Target, a DUF6894 family protein from Chelativorans sp.: MPFYRFHLKPDQKLPHCMDEEVLLPNTEAALKEATRTCGEMIRDIDGLPLGCEWRMEVADEEGPIFAITVGAKQMRWASR
Binder, the starting nanobody, numbered sequentially along the chain: EVQLVESGGGLVQAGGSLRLSCVASGIDSSRGMRAWYRQPPGNERDWVATILGSLTFYADSVKGRFTVSRDNAKNTLYLQMNSLEPEDTATYYCWDGKHDIWGQGTLVTVSS

Backbone model:
């Protein structure tokens, strides 16, 4: 069963790079785990701050495979 | 409001084990980011471990020896510390990422 490395890059609340190696059967399983974790983070946030983003990068022994980036951008000022 | 209270610190001989607890009160149950930090005597506060959803992350110096976990029903964060070394001597703090708050700390002393 291959290792997948989950890497979170620093931002306002993550002063350090964080890595975890997880045994998962394949890349599809790694994507599901990454997606679930990002979803749990979003669920805990009481309104995503505009202009901020965070990123989870997943790699195997051959290097990075994919990343999930979560953020909110202001497109225009709303009247209400 | 939200409070974090650490417990479980104490004196232990090198090679021993301790389990720290951090009970959160006055908040909704959270699956967000929670972490342990430590401050050795006379030194800066260092990151130890973070739990985020189902993923756990560790500083290189504690990997394989420490395990962070949580019990959402009890609103409690744990740090299981095994194979303790004198270098692990520090005040250990828990941190809640959502509210950016800290506990008051619990002292761990590892003697040789």
């Amino acid at each position: 069963m291959p290792f997948y490395r989950f890497h979170l890059k620093p931002d306002q609340k993550l002063p350090h790079c964080m890595d975890e190696e997880v045994l998962l059967p394949n890349t599809e399983a790694a994507l599901k785990e990454a997606t679930r974790t990002c979803g749990e983070m979003i669920r805990d946030i009481d309104g995503l701050p505009l202009g901020c983003e965070w990123r989870m990068e997943v790699a195997d022994e051959e290097g990075p495979i994919f990343a999930i980036t979560v953020g909110a951008k202001q497109m225009r000022w709303a009247s209400r | 409001e939200v409070q974090l209270v650490e417990s479980g610190g104490g004196l232990v001989q090198a090679g021993g084990s301790l389990r720290l607890s951090c009970v959160a009160s006055g908040i909704d149950s959270s699956r967000g980011m929670r972490a342990w930090y430590r401050q050795p005597p006379g030194n800066e506060r260092d990151w130890v471990a973070t739990i985020l959803g189902s993923l756990t992350f560790y500083a290189d110096s504690v990997k394989g020896r420490f395990t962070v976990s949580r019990d959402n029903a009890k609103n409690t964060l744990y740090l299981q510390m095994n194979s303790l070394e004198p270098e692990d001597t520090a005040t250990y703090y828990c941190w809640d990422g959502k509210h950016d708050i800290w506990g008051q700390g619990t002292l761990v002393t590892v003697s040789s």
Every structure described here is a computer model, and every binding outcome is an estimate drawn from such models; none has been measured.

## Design 1: K98W

The mutation K98W replaces a lysine in CDR3, one of the binder's three variable loops. Predicted affinity falls, so the starting nanobody remains the baseline. There, K98 only grazes the target's K13 and D44. With W98 the model no longer settles on a reliable pose, so its new contacts can't be read. A likely reason for the loss is charge: lysine is positive and suits the acidic D44, while tryptophan is bulky and neutral.

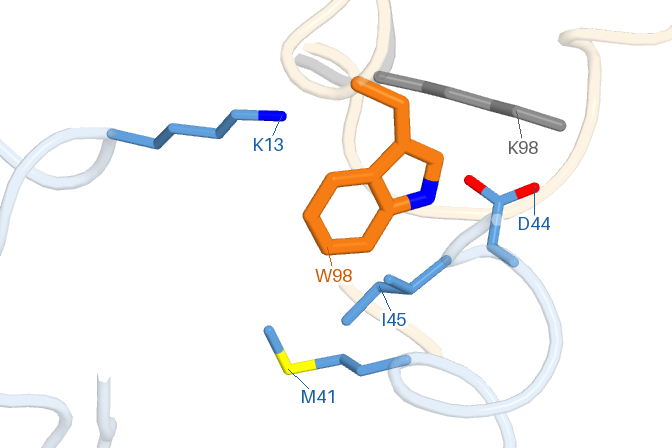
K98W laid onto the earlier design's pose, with the old side chain in gray, the new one in orange and target residues K13, M41, D44 and I45 in blue. Each close-up shows one of several predicted models, with close polar atoms joined by dashes; the text goes by what most predictions agree on, which may be fewer bonds.

## Design 2: L52W/T56Y/W95Y

Three mutations arrive together: L52W and T56Y in CDR2, and W95Y in CDR3. This design ranks lower than the baseline, which stays in place. In the baseline, L52 sits against T37 and M41 on a target helix, T56 lightly meets E20, and W95 covers K13. The variant's pose is too uncertain to show what replaces these contacts. Two of the changes add considerable bulk, which may be hard to fit, but the model can't say which mutation does the harm.

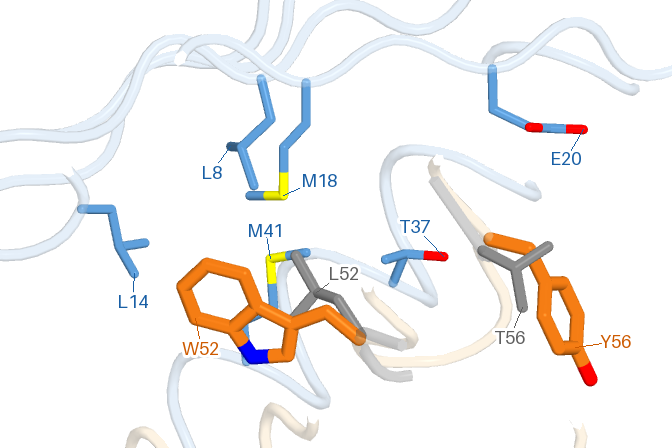
L52W and T56Y, with target residues L8, L14, M18, E20, T37 and M41.

## Design 3: Y58H

Y58H changes a CDR2 residue near the edge of the interface. The result is a large predicted gain, and H58 is carried forward in a new baseline. Y58 has no steady contact with the target. H58 forms hydrogen bonds to E20 through both its backbone and its side chain, and neighboring F57 now also reaches F6. Histidine can hydrogen-bond and can carry positive charge, so it plausibly suits an acidic partner such as E20.

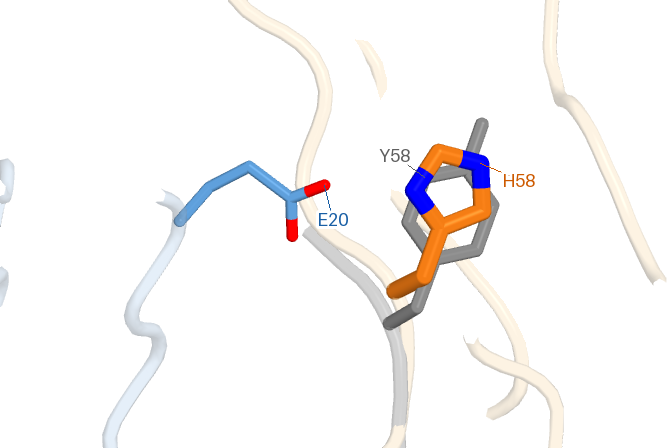
Y58H beside target residue E20.

## Design 4: M33S

M33S shortens a CDR1 side chain in the middle of the binding surface. Predicted affinity is lower, and the baseline doesn't change. M33 rests against L14 and makes a backbone hydrogen bond to D44. S33 loses both and keeps only a slight contact with D44. Serine is small and polar, so it probably can't replace the nonpolar contact that methionine gives L14.

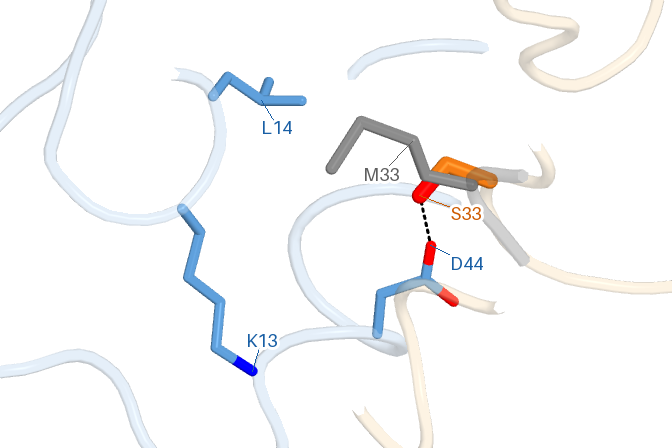
M33S, with target residues K13, L14 and D44.

## Design 5: L52I

L52I swaps one nonpolar CDR2 side chain for another of the same size but different shape. It brings a predicted gain, and I52 joins H58 in the baseline. Both leucine and isoleucine sit against T37 and M41. Elsewhere, L55 loses its contact with E33 and F57 its contact with L8. None of this explains the improvement; a better fit of the isoleucine shape is possible, but the contacts don't show it.

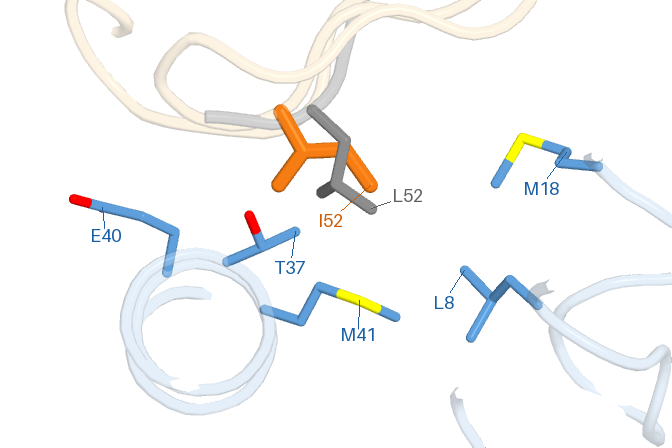
L52I, with target residues L8, M18, T37, E40 and M41.

## Design 6: K98Y

K98Y puts an aromatic residue at the CDR3 position next to D44. The predicted loss is large, and the baseline holds. Y98 still lies against D44, as K98 does, so contact alone isn't the issue. Tyrosine lacks lysine's positive charge, which probably matters beside an acid. R31 in CDR1 also loses its salt bridge with E40, a second favorable pairing of opposite charges.

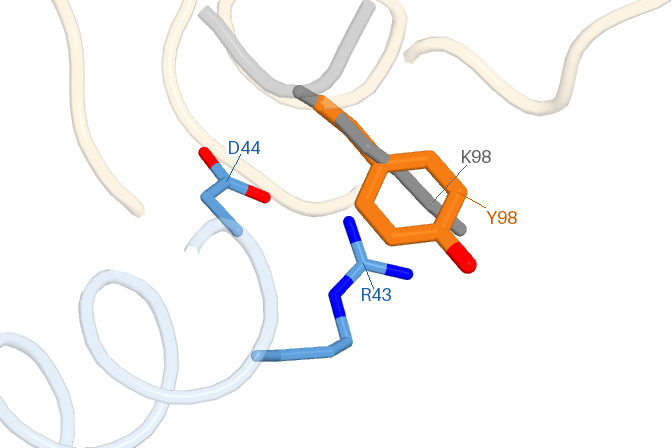
K98Y, with target residues R43 and D44.

## Design 7: S29N

S29N lengthens a polar side chain in CDR1. Predicted affinity is essentially unchanged, and the mutation isn't adopted. S29 has no steady contact with the target, whereas N29 forms a hydrogen bond to D44. At the same time, S54 in CDR2 loses its hydrogen bond to E33. One polar contact gained and another lost may roughly cancel, which would fit the flat result.

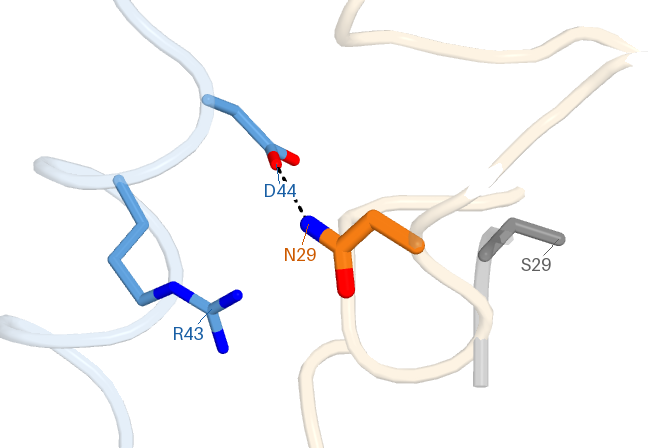
S29N, with target residues R43 and D44.

## Design 8: I52Q

I52Q gives the center of CDR2 a polar side chain. The design ranks lower, leaving I52 in the baseline. I52 touches both T37 and M41, while Q52 keeps only M41. M33 and L55 pick up contacts with M18, E33 and M56, but R31 loses its salt bridge with E40, and K98 moves off D44. Glutamine's polar end is probably a poor partner for nonpolar M41.

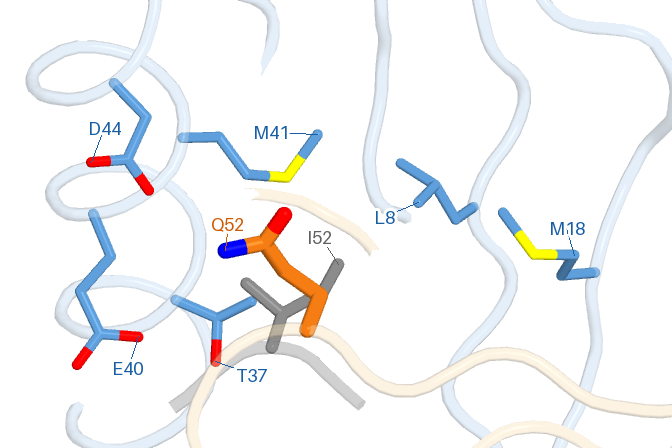
I52Q, with target residues L8, M18, T37, E40, M41 and D44.

## Design 9: T56Y

T56Y is a change from a small CDR2 side chain to a large aromatic one. It costs predicted affinity, and T56 stays. Both residues make only a light contact with E20. The notable difference is at H58, whose side chain no longer hydrogen-bonds to E20. The added bulk may disturb this nearby pairing, a cost that L55's new contact with E33 doesn't appear to cover.

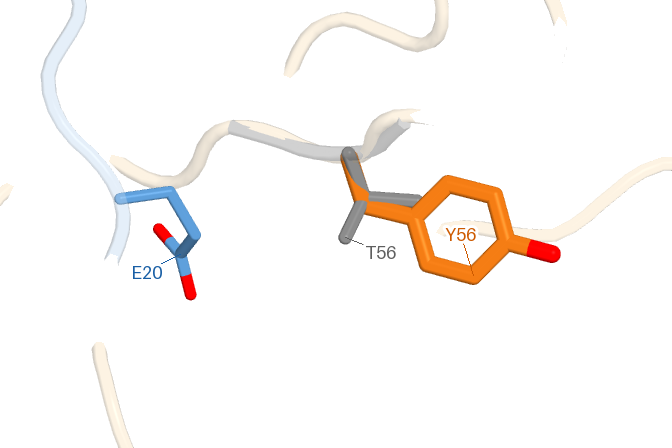
T56Y near target residue E20.

## Design 10: K98S

K98S trims the CDR3 lysine to a short, neutral side chain. Predicted affinity falls, and the baseline is kept. S98 does form a hydrogen bond to D44, so the position isn't idle. What it lacks is lysine's positive charge, the likeliest reason for the loss. Nearby, R31 shifts from E40 toward R43, bringing two positive side chains together, although G32 gains a backbone hydrogen bond to E40.

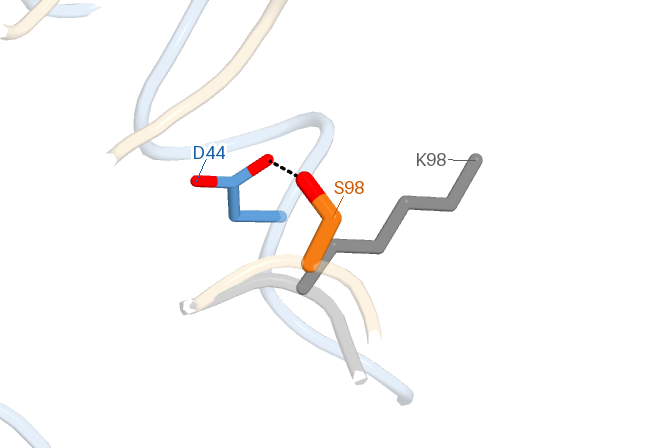
K98S beside target residue D44.

## Design 11: M33W

M33W installs the largest natural side chain at the center of CDR1. The design ranks lower than the baseline, which is retained. M33 sits against L14 and M41. W33 keeps both, adds K13 and D44, and makes a backbone hydrogen bond to D44. The richer set of contacts doesn't explain the loss. Tryptophan's bulk may carry a cost that the contacts don't reveal.

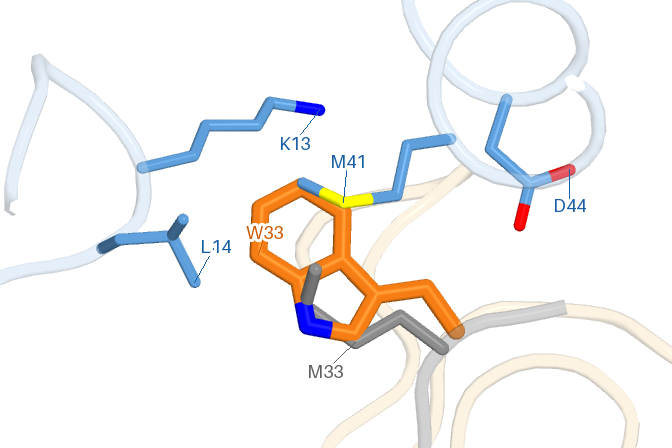
M33W, with target residues K13, L14, M41 and D44.

## Design 12: R31K/G53S/H58Y

This design combines R31K in CDR1 with G53S and H58Y in CDR2. It suffers a large predicted loss, and the baseline stands. R31 forms a salt bridge with E40, but K31 only skims R43 and D44. S53 gains a hydrogen bond to R36 and a backbone one to E40, while Y58 gives up both of H58's hydrogen bonds to E20. Weaker pairing with the target's acids is a reasonable explanation, though the three effects can't be separated.

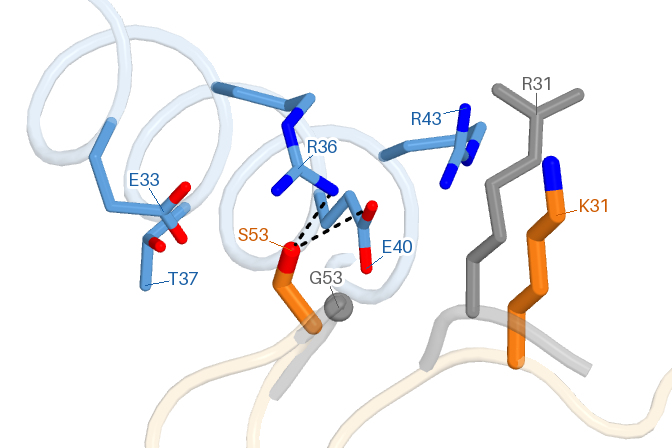
G53S and R31K, with target residues E33, R36, T37, E40 and R43.

## Design 13: G32R/I52E/F57I

G32R in CDR1 is joined by I52E and F57I in CDR2. Predicted affinity drops sharply, and none of the three is kept. In the baseline, G32 lies close to E40 and D44, I52 meets T37 and M41, and F57 covers F6, M18, D19 and E20. The variant has no dependable pose, so its contacts are unknown. Placing a charged glutamate where I52 meets nonpolar M41 is a plausible problem, but blame can't be assigned to one mutation.

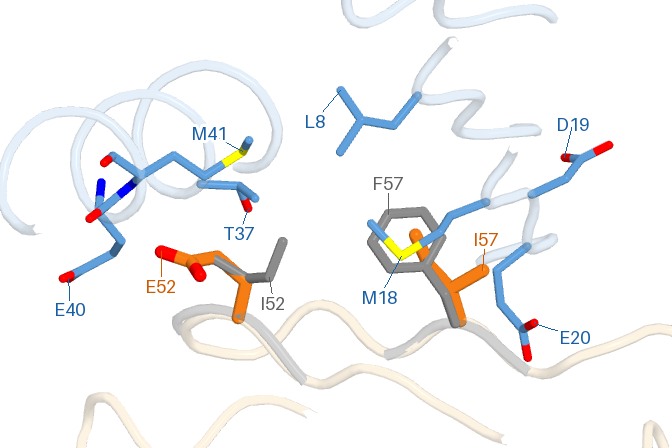
I52E and F57I laid onto the earlier design's pose, with target residues L8, M18, D19, E20, T37, E40 and M41.

## Design 14: F57Y

F57Y adds a single hydroxyl group to a CDR2 phenylalanine. Even so, the predicted loss is large, and F57 remains. F57 lies across a strand surface made of F6, M18, D19 and E20. With Y57 the model is no longer sure how the binder docks. The ring is still there, so the added polar group is the likely source of trouble beside F6 and M18.

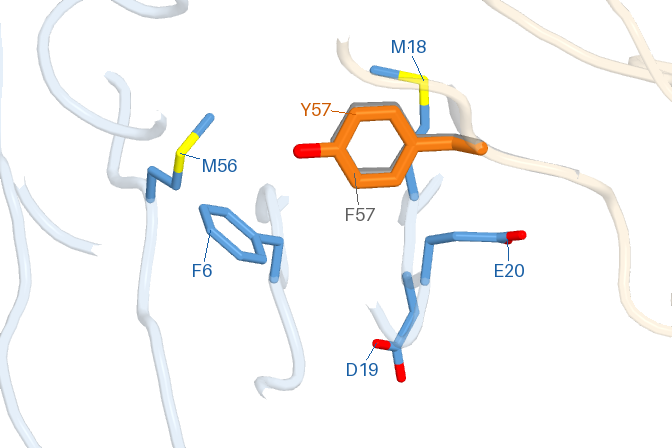
F57Y laid onto the earlier design's pose, with target residues F6, M18, D19, E20 and M56.

## Design 15: F57D

F57D replaces the same aromatic ring with a short, negatively charged side chain. Predicted affinity is again far lower, and the baseline is untouched. The phenylalanine's contacts with F6, M18, D19 and E20 can't be traced in the variant, whose pose is unreliable. Aspartate offers no nonpolar surface to F6 and M18, and its charge would probably be repelled by D19 and E20.

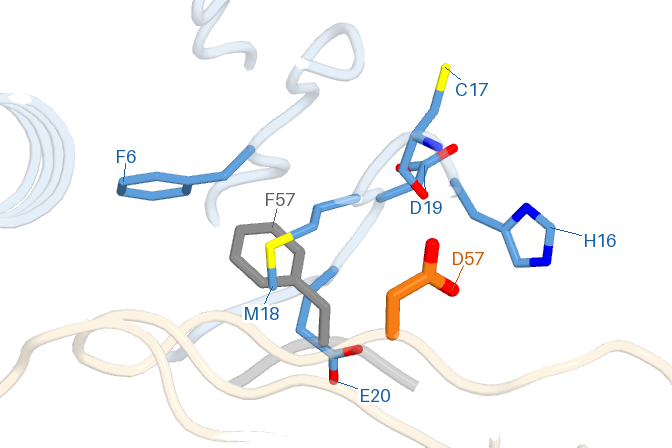
F57D, with target residues F6, H16, C17, M18, D19 and E20.

## Design 16: I52V/S54N/T56N

Three CDR2 mutations are made at once: I52V, S54N and T56N. The outcome is a predicted loss, and the baseline carries on. V52 keeps T37 but no longer reaches M41. N54 touches E33 without the hydrogen bond S54 makes, and N56 meets E20 as lightly as T56 does. L55 gains E33 and M56. Valine is smaller than isoleucine, which may account for the missing contact, but the loss belongs to the set.

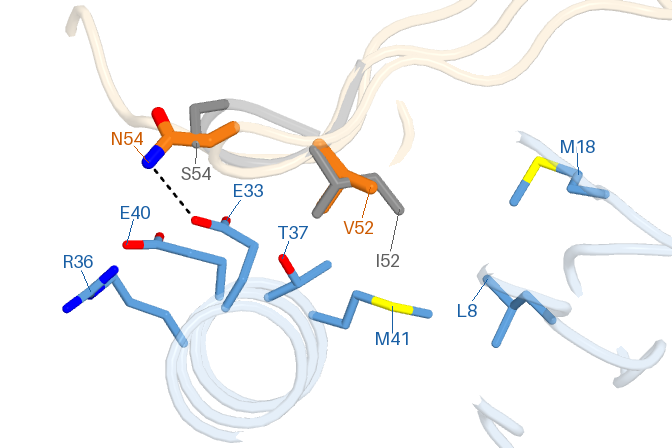
I52V and S54N, with target residues L8, M18, E33, R36, T37, E40 and M41.

## Design 17: I52L/H58Y/G97F

I52L and H58Y restore two starting residues in CDR2, while G97F adds an aromatic ring to CDR3. This design ranks far lower, so the baseline keeps I52, H58 and G97. L52 still sits against T37 and M41, and F97 gains K13, D44 and I45. Against that, H58's hydrogen bonds to E20 disappear, as does the one from K63 to the backbone of D19. Losing these polar links may outweigh the new contacts, although the mutations aren't tested apart here.

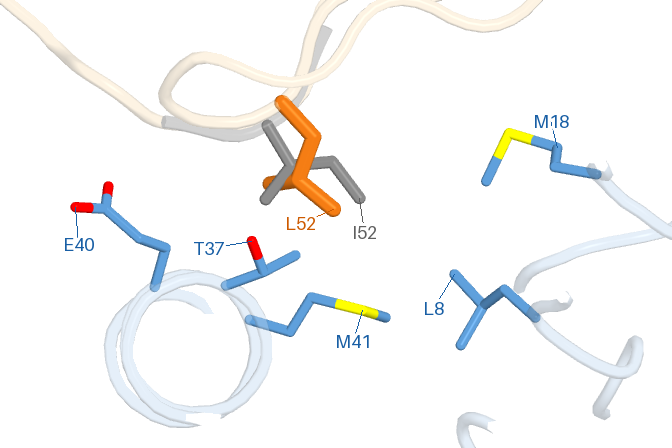
I52L, with target residues L8, M18, T37, E40 and M41.

## Design 18: R31F/I52M/G53L

R31F in CDR1 comes with I52M and G53L in CDR2, making this part of the binder more nonpolar. There is a large predicted loss, and the baseline survives. M52 reaches L8 and M18 as well as T37 and M41, and L53 covers R36 and E40. F31, however, can't form R31's salt bridge with E40. That lost charge pairing is a likely contributor, but the combination hides its share.

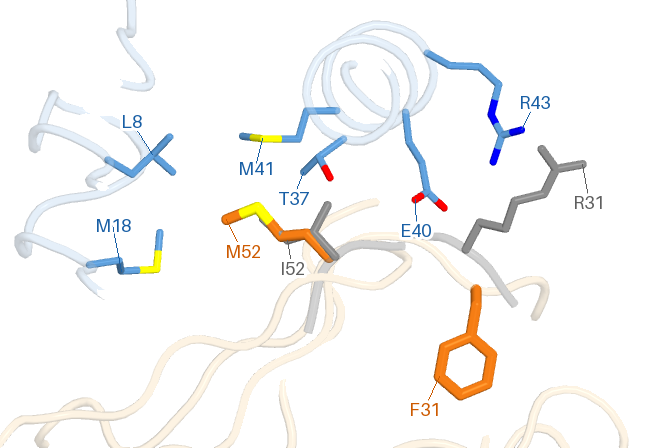
R31F and I52M, with target residues L8, M18, T37, E40, M41 and R43.

## Design 19: S29N/S30P/G97R

S29N and S30P in CDR1 are paired with G97R in CDR3. Predicted affinity rises, and all three mutations enter the baseline. N29 touches D44 and hydrogen-bonds to it, P30 has no steady contact, and R97 only brushes K13. Binder residue D100 gains a salt bridge with K13, while S54 loses its hydrogen bond to E33. The new pairing of opposite charges may help. S29N alone changes little, so the gain may depend on S30P, G97R or the combination.

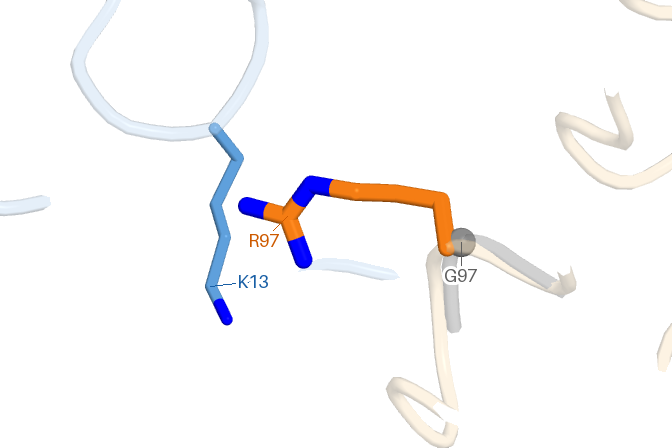
G97R beside target residue K13.

## The best design

The overall best is this design, which carries S29N, S30P, L52I, Y58H and G97R and has a far higher predicted affinity than the starting nanobody.

Best binder sequence: EVQLVESGGGLVQAGGSLRLSCVASGIDNPRGMRAWYRQPPGNERDWVATIIGSLTFHADSVKGRFTVSRDNAKNTLYLQMNSLEPEDTATYYCWDRKHDIWGQGTLVTVSS

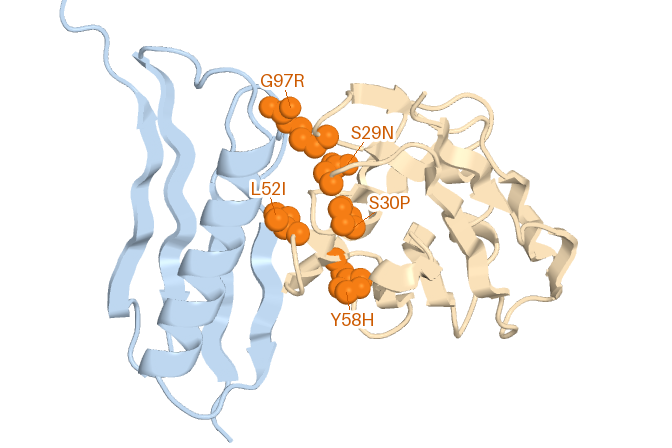
The whole complex, with the target in pale blue, the binder in pale orange and the side chains that differ from the start as orange spheres.

## What this target wants from a binder

The predictions favor a nonpolar core ringed by well-placed charges. F57 is the clearest anchor: it covers F6, L8 and M18, and neither tyrosine nor aspartate is tolerated there. Position 52 favors isoleucine against T37 and M41. Glutamine alone ranks lower, while the verdicts on valine and methionine come only from combinations. Position 33 favors methionine, since both small serine and bulky tryptophan reduce predicted affinity.

Around that core, the target's acids call for suitable partners. H58 serves E20, and K98 serves D44 better than tryptophan, tyrosine or serine does. R31 pairs with E40; its replacements always arrive with other mutations, so its importance is likely but unproven. T56 is better left small than changed to tyrosine. The separate roles of P30 and R97 remain open.

What to avoid is polarity in the nonpolar core, negative charge facing D19 and E20, and the loss of positive charge near D44. Extra contact is no guarantee either: W33 touches more of the target than M33 does, yet is predicted to bind less well.